Interviewer: The surface this binder covers, on an NlpC/P60 family protein from Alphaproteobacteria, takes in a short helix, neighbouring strands and several loops.

The target is: MSATLAIGPGDAKIATVAKSVWDQAKGKPCTWEGHTTNGFDCSGFTMYVLQQAYPSRGLTFMTANSIFSSPNFIAVTGTPEVGDLICFRKGPEIPYDHVGIVYDTTHWIGSQSSTGVALVSLDDFFWSKKPHFFIRLVKAIS

The 86-residue minibinder starts as: SKRRERLEAKAFAETKAGASGRFKAADKALKNGDLESAEILAAFILFVVTQYYEHIAENKRPLSKAEKKYKKEFAVRYGKLMKRIN

How do they meet?

Designer: The structures are modelled, so every effect on binding is a prediction rather than a measurement. The binder's first helix runs past target N65, S69 and P71. Its second crosses target L5, F68 and F133 and reaches the loop from R89 to Y96. Mutations always refer to the binder, and each round is compared with the baseline, the best design so far.

Interviewer: Does R4Y+E58Q weaken the interaction?

Designer: Yes, it is predicted to. In the baseline, R4 rests against target E93 and E58 forms a salt bridge with target R89. Removing both charges may cost attraction to that loop, but the variant cannot be placed reliably, so its contacts are unknown.

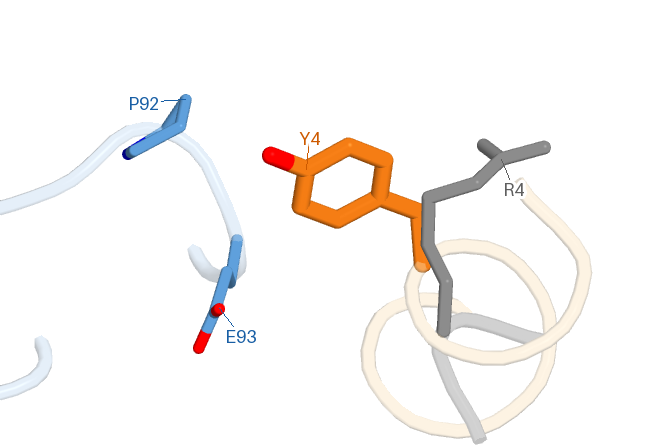
R4Y near target P92 and E93, with the old side chain gray, the new one orange and target residues blue. Throughout, dashed lines are the polar contacts of just the one model drawn; the text follows the consensus of the predictions, so the two can differ.

Interviewer: Should I prioritize T15I+H55A?

Designer: No, predicted binding falls sharply. T15 only grazes target N65 and S69, while H55 hydrogen-bonds to target R89 and the P92 backbone. Both replacements are nonpolar, but with no trustworthy pose I cannot blame either.

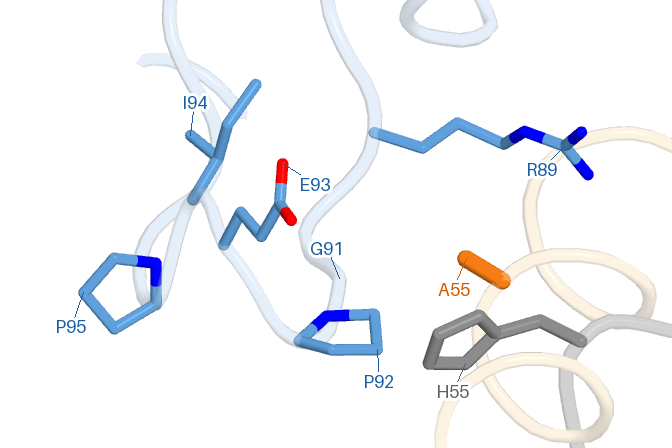
H55A beside target R89 and G91 through P95.

Interviewer: Is E14R+Y52E a favourable change?

Designer: No, it is computed to be strongly unfavourable, and its placement is uncertain. E14 hydrogen-bonds to target T63 and N65, and Y52 lies against target P95. Arginine cannot accept hydrogen bonds as glutamate does, and a carboxylate probably suits proline less than an aromatic ring.

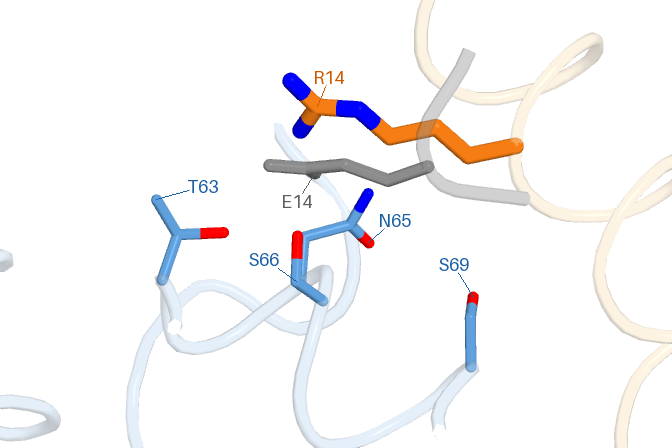
E14R near target T63, N65, S66 and S69.

Interviewer: Is R22L+H55T likely to gain or lose affinity?

Designer: It is expected to lose affinity. Leucine cannot reproduce R22's hydrogen bonds to the target backbone at S69, S70 and F73, and threonine has less reach than H55 toward target R89. No dependable structure shows which matters.

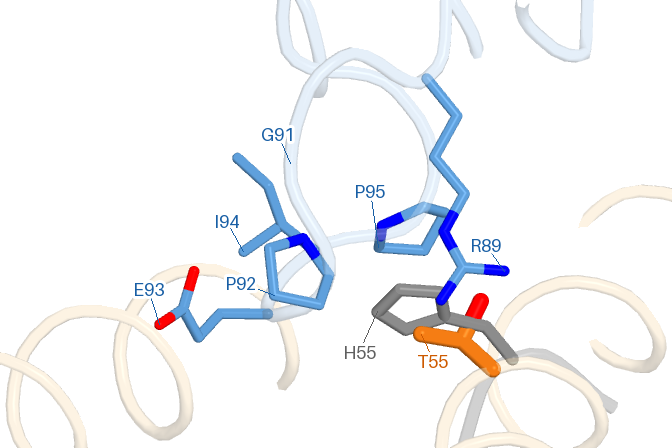
H55T beside target R89 and G91 through P95.

Interviewer: Tell me if F44V+Q51R compromises binding.

Designer: Yes, severely, in the prediction. On the second helix, F44 covers target I74, A75 and F133, and Q51 hydrogen-bonds to target R89 and Y96. Valine may leave a gap and arginine may repel R89, though the new arrangement is unresolved.

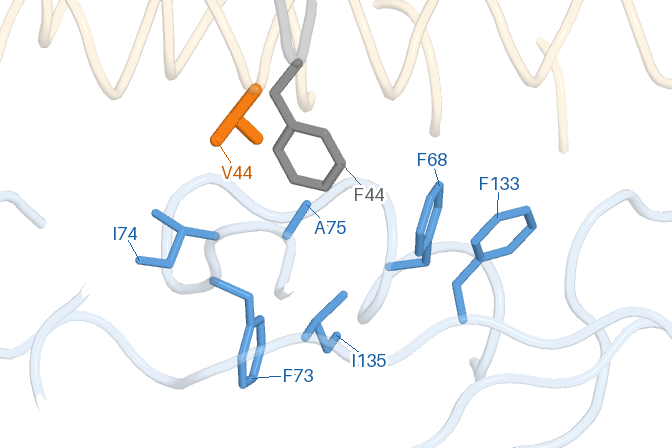
F44V among target F68, I74, A75, F133 and I135.

Interviewer: Does D34L+F44V make a better or worse binder?

Designer: A far worse one by prediction, again without a settled pose. D34, in the binder's connecting loop, only brushes target A3 and T4. Two large losses now share F44V, which suggests the ring matters without isolating it.

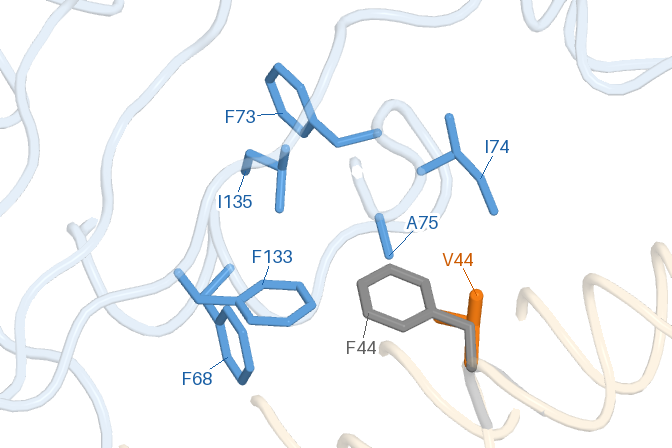
F44V overlaid on the baseline pose, near target F68, I74 and F133.

Interviewer: Does R4K+Y52R weaken the interaction?

Designer: Yes, the modelled interaction weakens greatly. Lysine keeps the charge that R4 presents to target E93, whereas arginine replaces the ring against target P95. I suspect position 52 dislikes charge, but have no reliable new contacts to check.

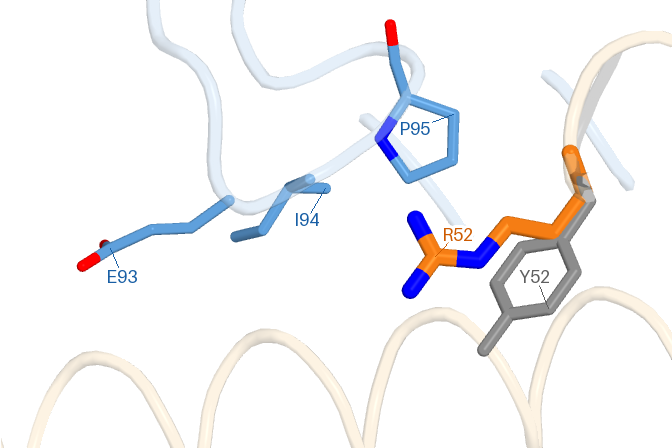
Y52R overlaid on the baseline pose, near target E93, I94 and P95.

Interviewer: Does T15H+N59L deserve priority?

Designer: No, computed binding falls. Histidine adds bulk where T15 skims target N65 and S69, and leucine replaces an amide against target P92. The variant's position is uncertain, and the old contacts don't explain the loss.

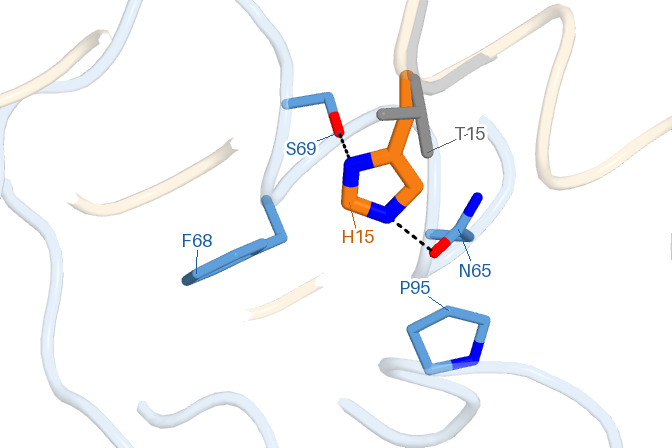
T15H near target N65, F68, S69 and P95.

Interviewer: Would E14D+E58Q be favourable?

Designer: No, the prediction is unfavourable, with no clear pose. The shorter aspartate may fall short of target T63 and N65, and glutamine cannot keep the salt bridge to target R89.

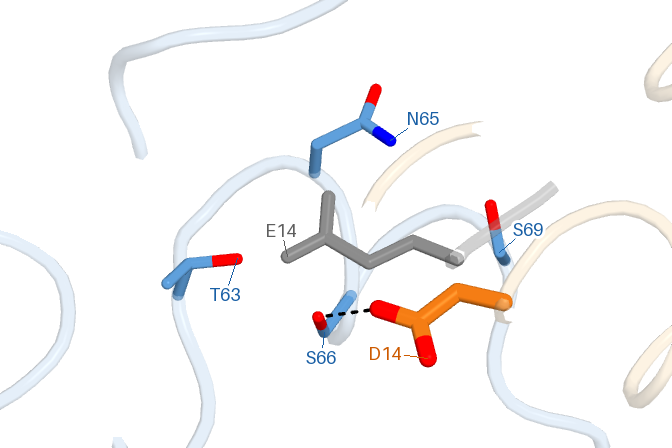
E14D near target T63, N65, S66 and S69.

Interviewer: Assess whether H55W+E58D gains or loses affinity.

Designer: Likely neither; predicted affinity holds, and the baseline stays. W55 lies along the target loop and keeps the hydrogen bond to the P92 backbone, while D58 still pairs with target R89. Positions 51 and 55 lose hydrogen bonds to R89, perhaps offset by a new salt bridge from binder R3 to target E93.

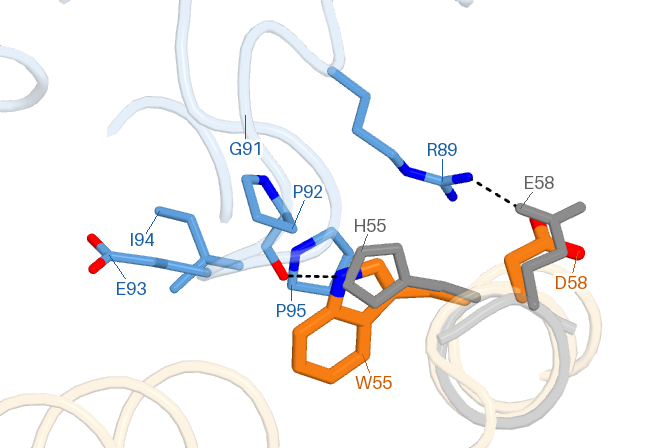
H55W+E58D beside target R89 and G91 through P95.

Interviewer: Does E8R+Y52F compromise binding?

Designer: It doesn't; predicted binding strengthens greatly, and this becomes the baseline. E8 hardly meets target E93, but R8 forms a salt bridge with it, as binder R4 now does. F52 stays against target P95 without the hydroxyl. Replacing a like charge with an opposite one plausibly helps, though the two mutations aren't separated.

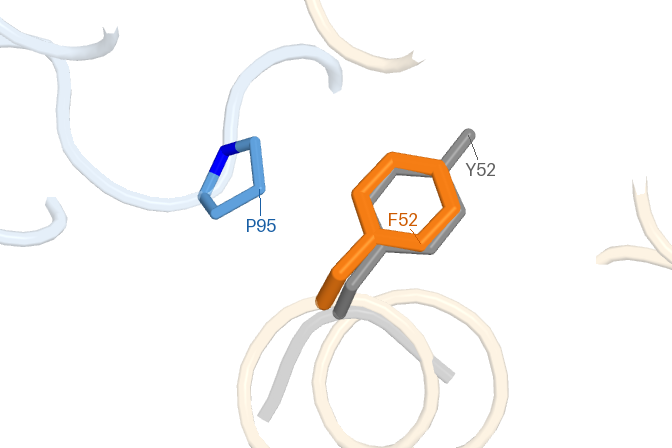
Y52F beside target P95.

Interviewer: Is the binder better or worse with R22K+L46D?

Designer: Neither; it is predicted to stay comparable, and isn't carried forward. K22 keeps contact with target P71 and the hydrogen bond to the S70 backbone, but drops those to S69 and F73. Position 46 has no lasting target contact either way.

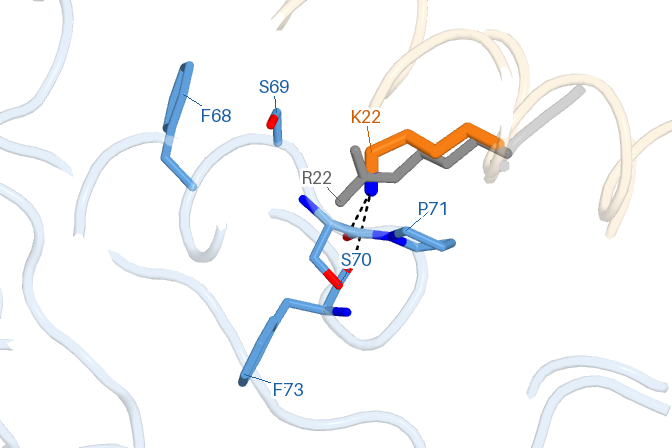
R22K near target S69, S70, P71 and F73.

Interviewer: Does A19L+A25L weaken the interaction?

Designer: No, the modelled interaction tightens, and both join the baseline. On the first helix, L25 reaches target P71 and I141, where alanine has no steady contact, while position 19 still only grazes target S69. The added hydrophobic contact is a plausible cause, though binder T15 also gains a hydrogen bond to target N65.

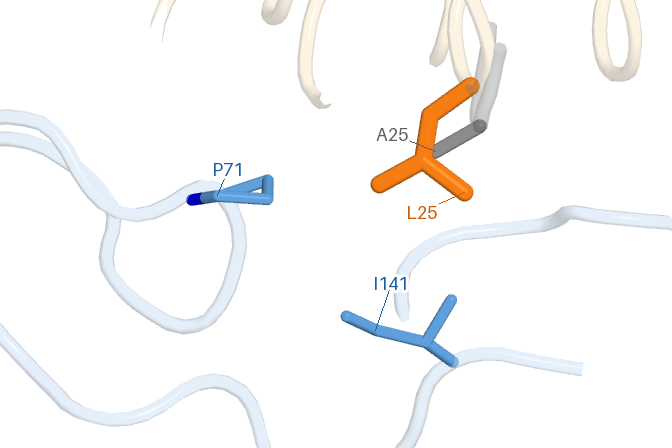
A25L beside target P71 and I141.

Interviewer: Should I put E14D+A29F high on my list?

Designer: No, expected binding drops steeply. F29 gains contact with target L5, but D14 trades the hydrogen bonds to target T63 and N65 for one to S66. Glutamate's length may be needed, although the bulky phenylalanine could also be responsible.

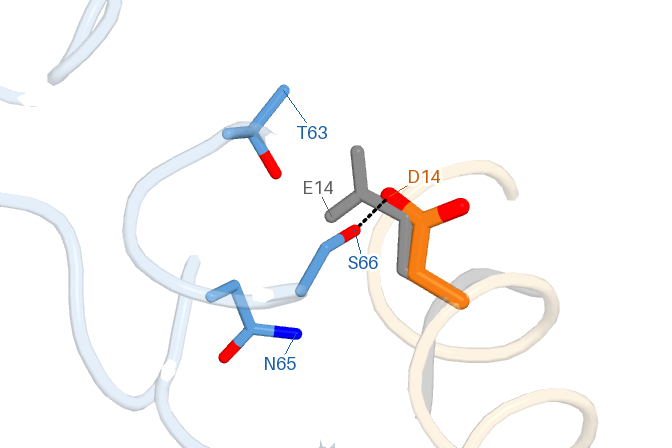
E14D near target T63, N65 and S66.

Interviewer: Is G21I+E58Y favourable for binding?

Designer: No, it is predicted to be very unfavourable. I21 settles against target P71, which glycine scarcely reaches, but Y58 gives up the salt bridge to target R89 and finds no steady partner. The added packing may not repay that loss.

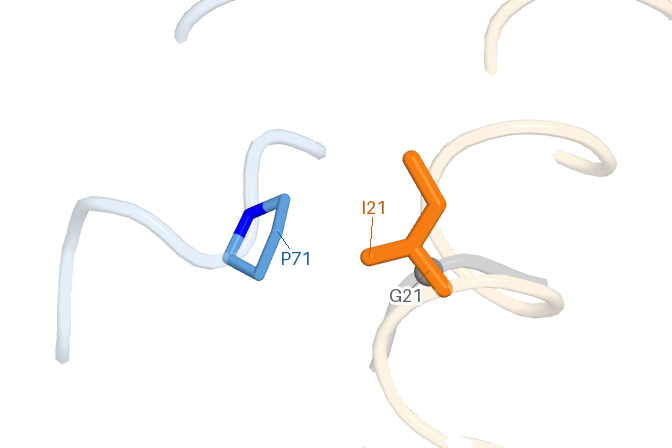
G21I beside target P71.

Interviewer: Would R22L+N59F gain or lose affinity?

Designer: It is computed to lose affinity. L22 still touches target P71 but makes none of arginine's backbone hydrogen bonds, while F59 keeps target P92 and adds G91. The salt bridge to target E93 also passes from binder R8 to R4. Lost polar contacts may outweigh the extra packing.

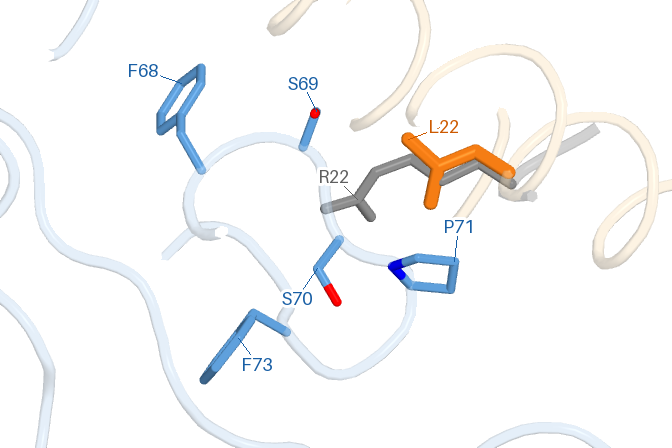
R22L near target S69, S70, P71 and F73.

Interviewer: Tell me whether E14W+H55N compromises binding.

Designer: Yes, modelled binding suffers badly. W14 loses the hydrogen bonds to target T63 and N65 and barely engages the surface. N55 keeps target R89, G91 and P95 but lets go of P92 through I94. Every pair that replaces E14 fares worse, which points toward that glutamate.

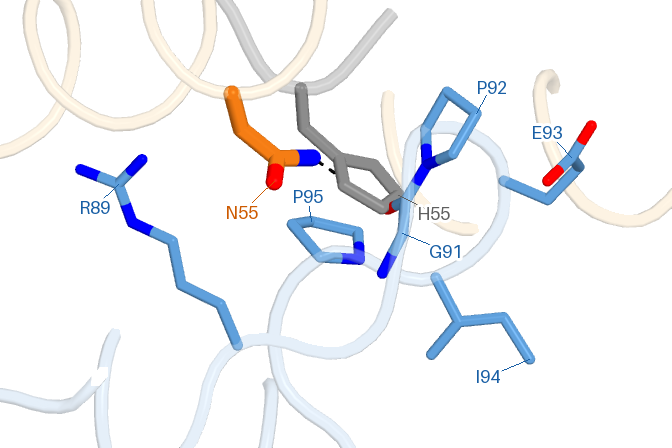
H55N beside target R89 and G91 through P95.

Interviewer: Does R22K+H55A give a better or worse binder?

Designer: A better one, as predicted, and it becomes the baseline. K22 lies against target S69 and P71, keeping only the S70 backbone hydrogen bond. A55 touches target R89 and E93, covering less of the loop than histidine. Meanwhile binder F44, V48 and E58 gain contact with target F133, S69 and R89, respectively, so the second helix may seat better. The contacts don't fully explain the gain, and H55A's poor result alongside T15I suggests that context matters.

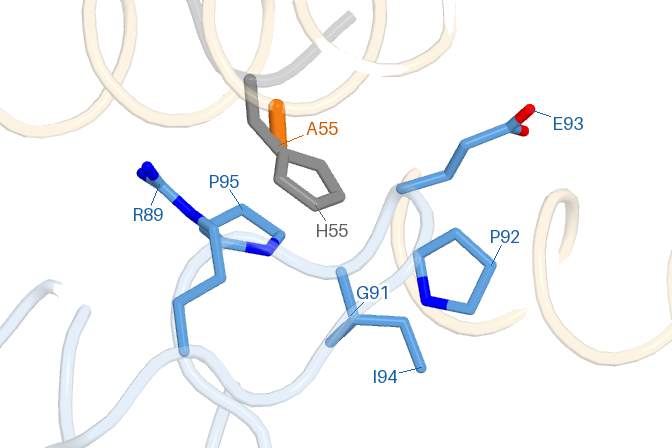
H55A beside target R89 and G91 through P95.

Interviewer: Does N32Y+S37T weaken the interaction?

Designer: Yes, the prediction is weaker. Y32 lies against target M1 and T4, where asparagine only brushes T4. T37 still touches target L5 but loses serine's hydrogen bond to its backbone, perhaps because the extra methyl restricts the hydroxyl's position.

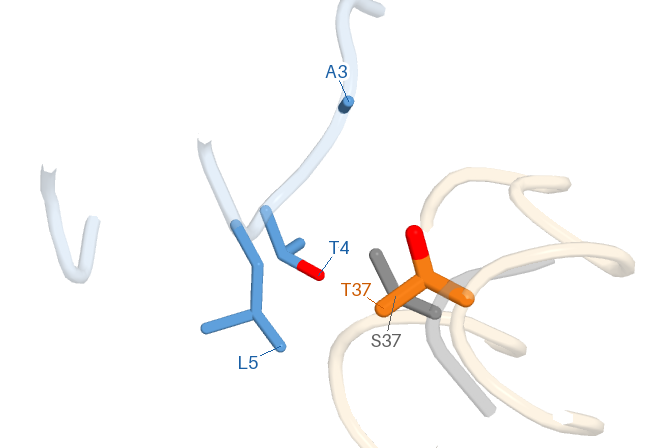
S37T near target A3, T4 and L5.

Interviewer: Which design is best overall?

Designer: The one carrying E8R+A19L+R22K+A25L+Y52F+H55A. It is predicted to bind far better than the start, with a confidently modelled interface.

Its sequence is: SKRRERLRAKAFAETKAGLSGKFKLADKALKNGDLESAEILAAFILFVVTQFYEAIAENKRPLSKAEKKYKKEFAVRYGKLMKRIN

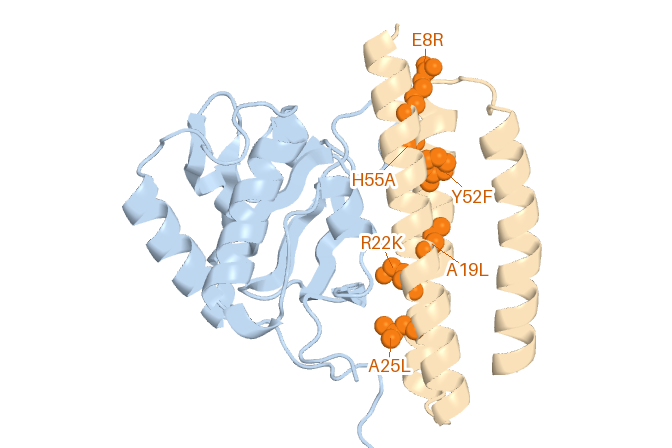
The final complex, with the target pale blue, the binder pale orange and side chains that differ from the start as orange spheres.

Interviewer: What does this target want from a binder?

Designer: The predictions favor a hydrophobic centre, with binder F44, F47 and V48 over the target patch around F68 and F133, F52 on target P95, and L25 on target P71 and I141. Around it they favor matched polar partners: R8 for target E93, E58 for target R89, Q51 for target R89 and Y96, and E14 for target T63 and N65. Lysine at 22 and serine at 37 hydrogen-bond to the target backbone, and position 55 can be small, at least alongside K22.

They disfavor variants that shrink F44, put a charge at 52, replace E14, remove the acid at 58 or put leucine at 22. Because the mutations come in pairs, each preference is an inference, but extra packing repeatedly fails to make up for a lost hydrogen bond or salt bridge.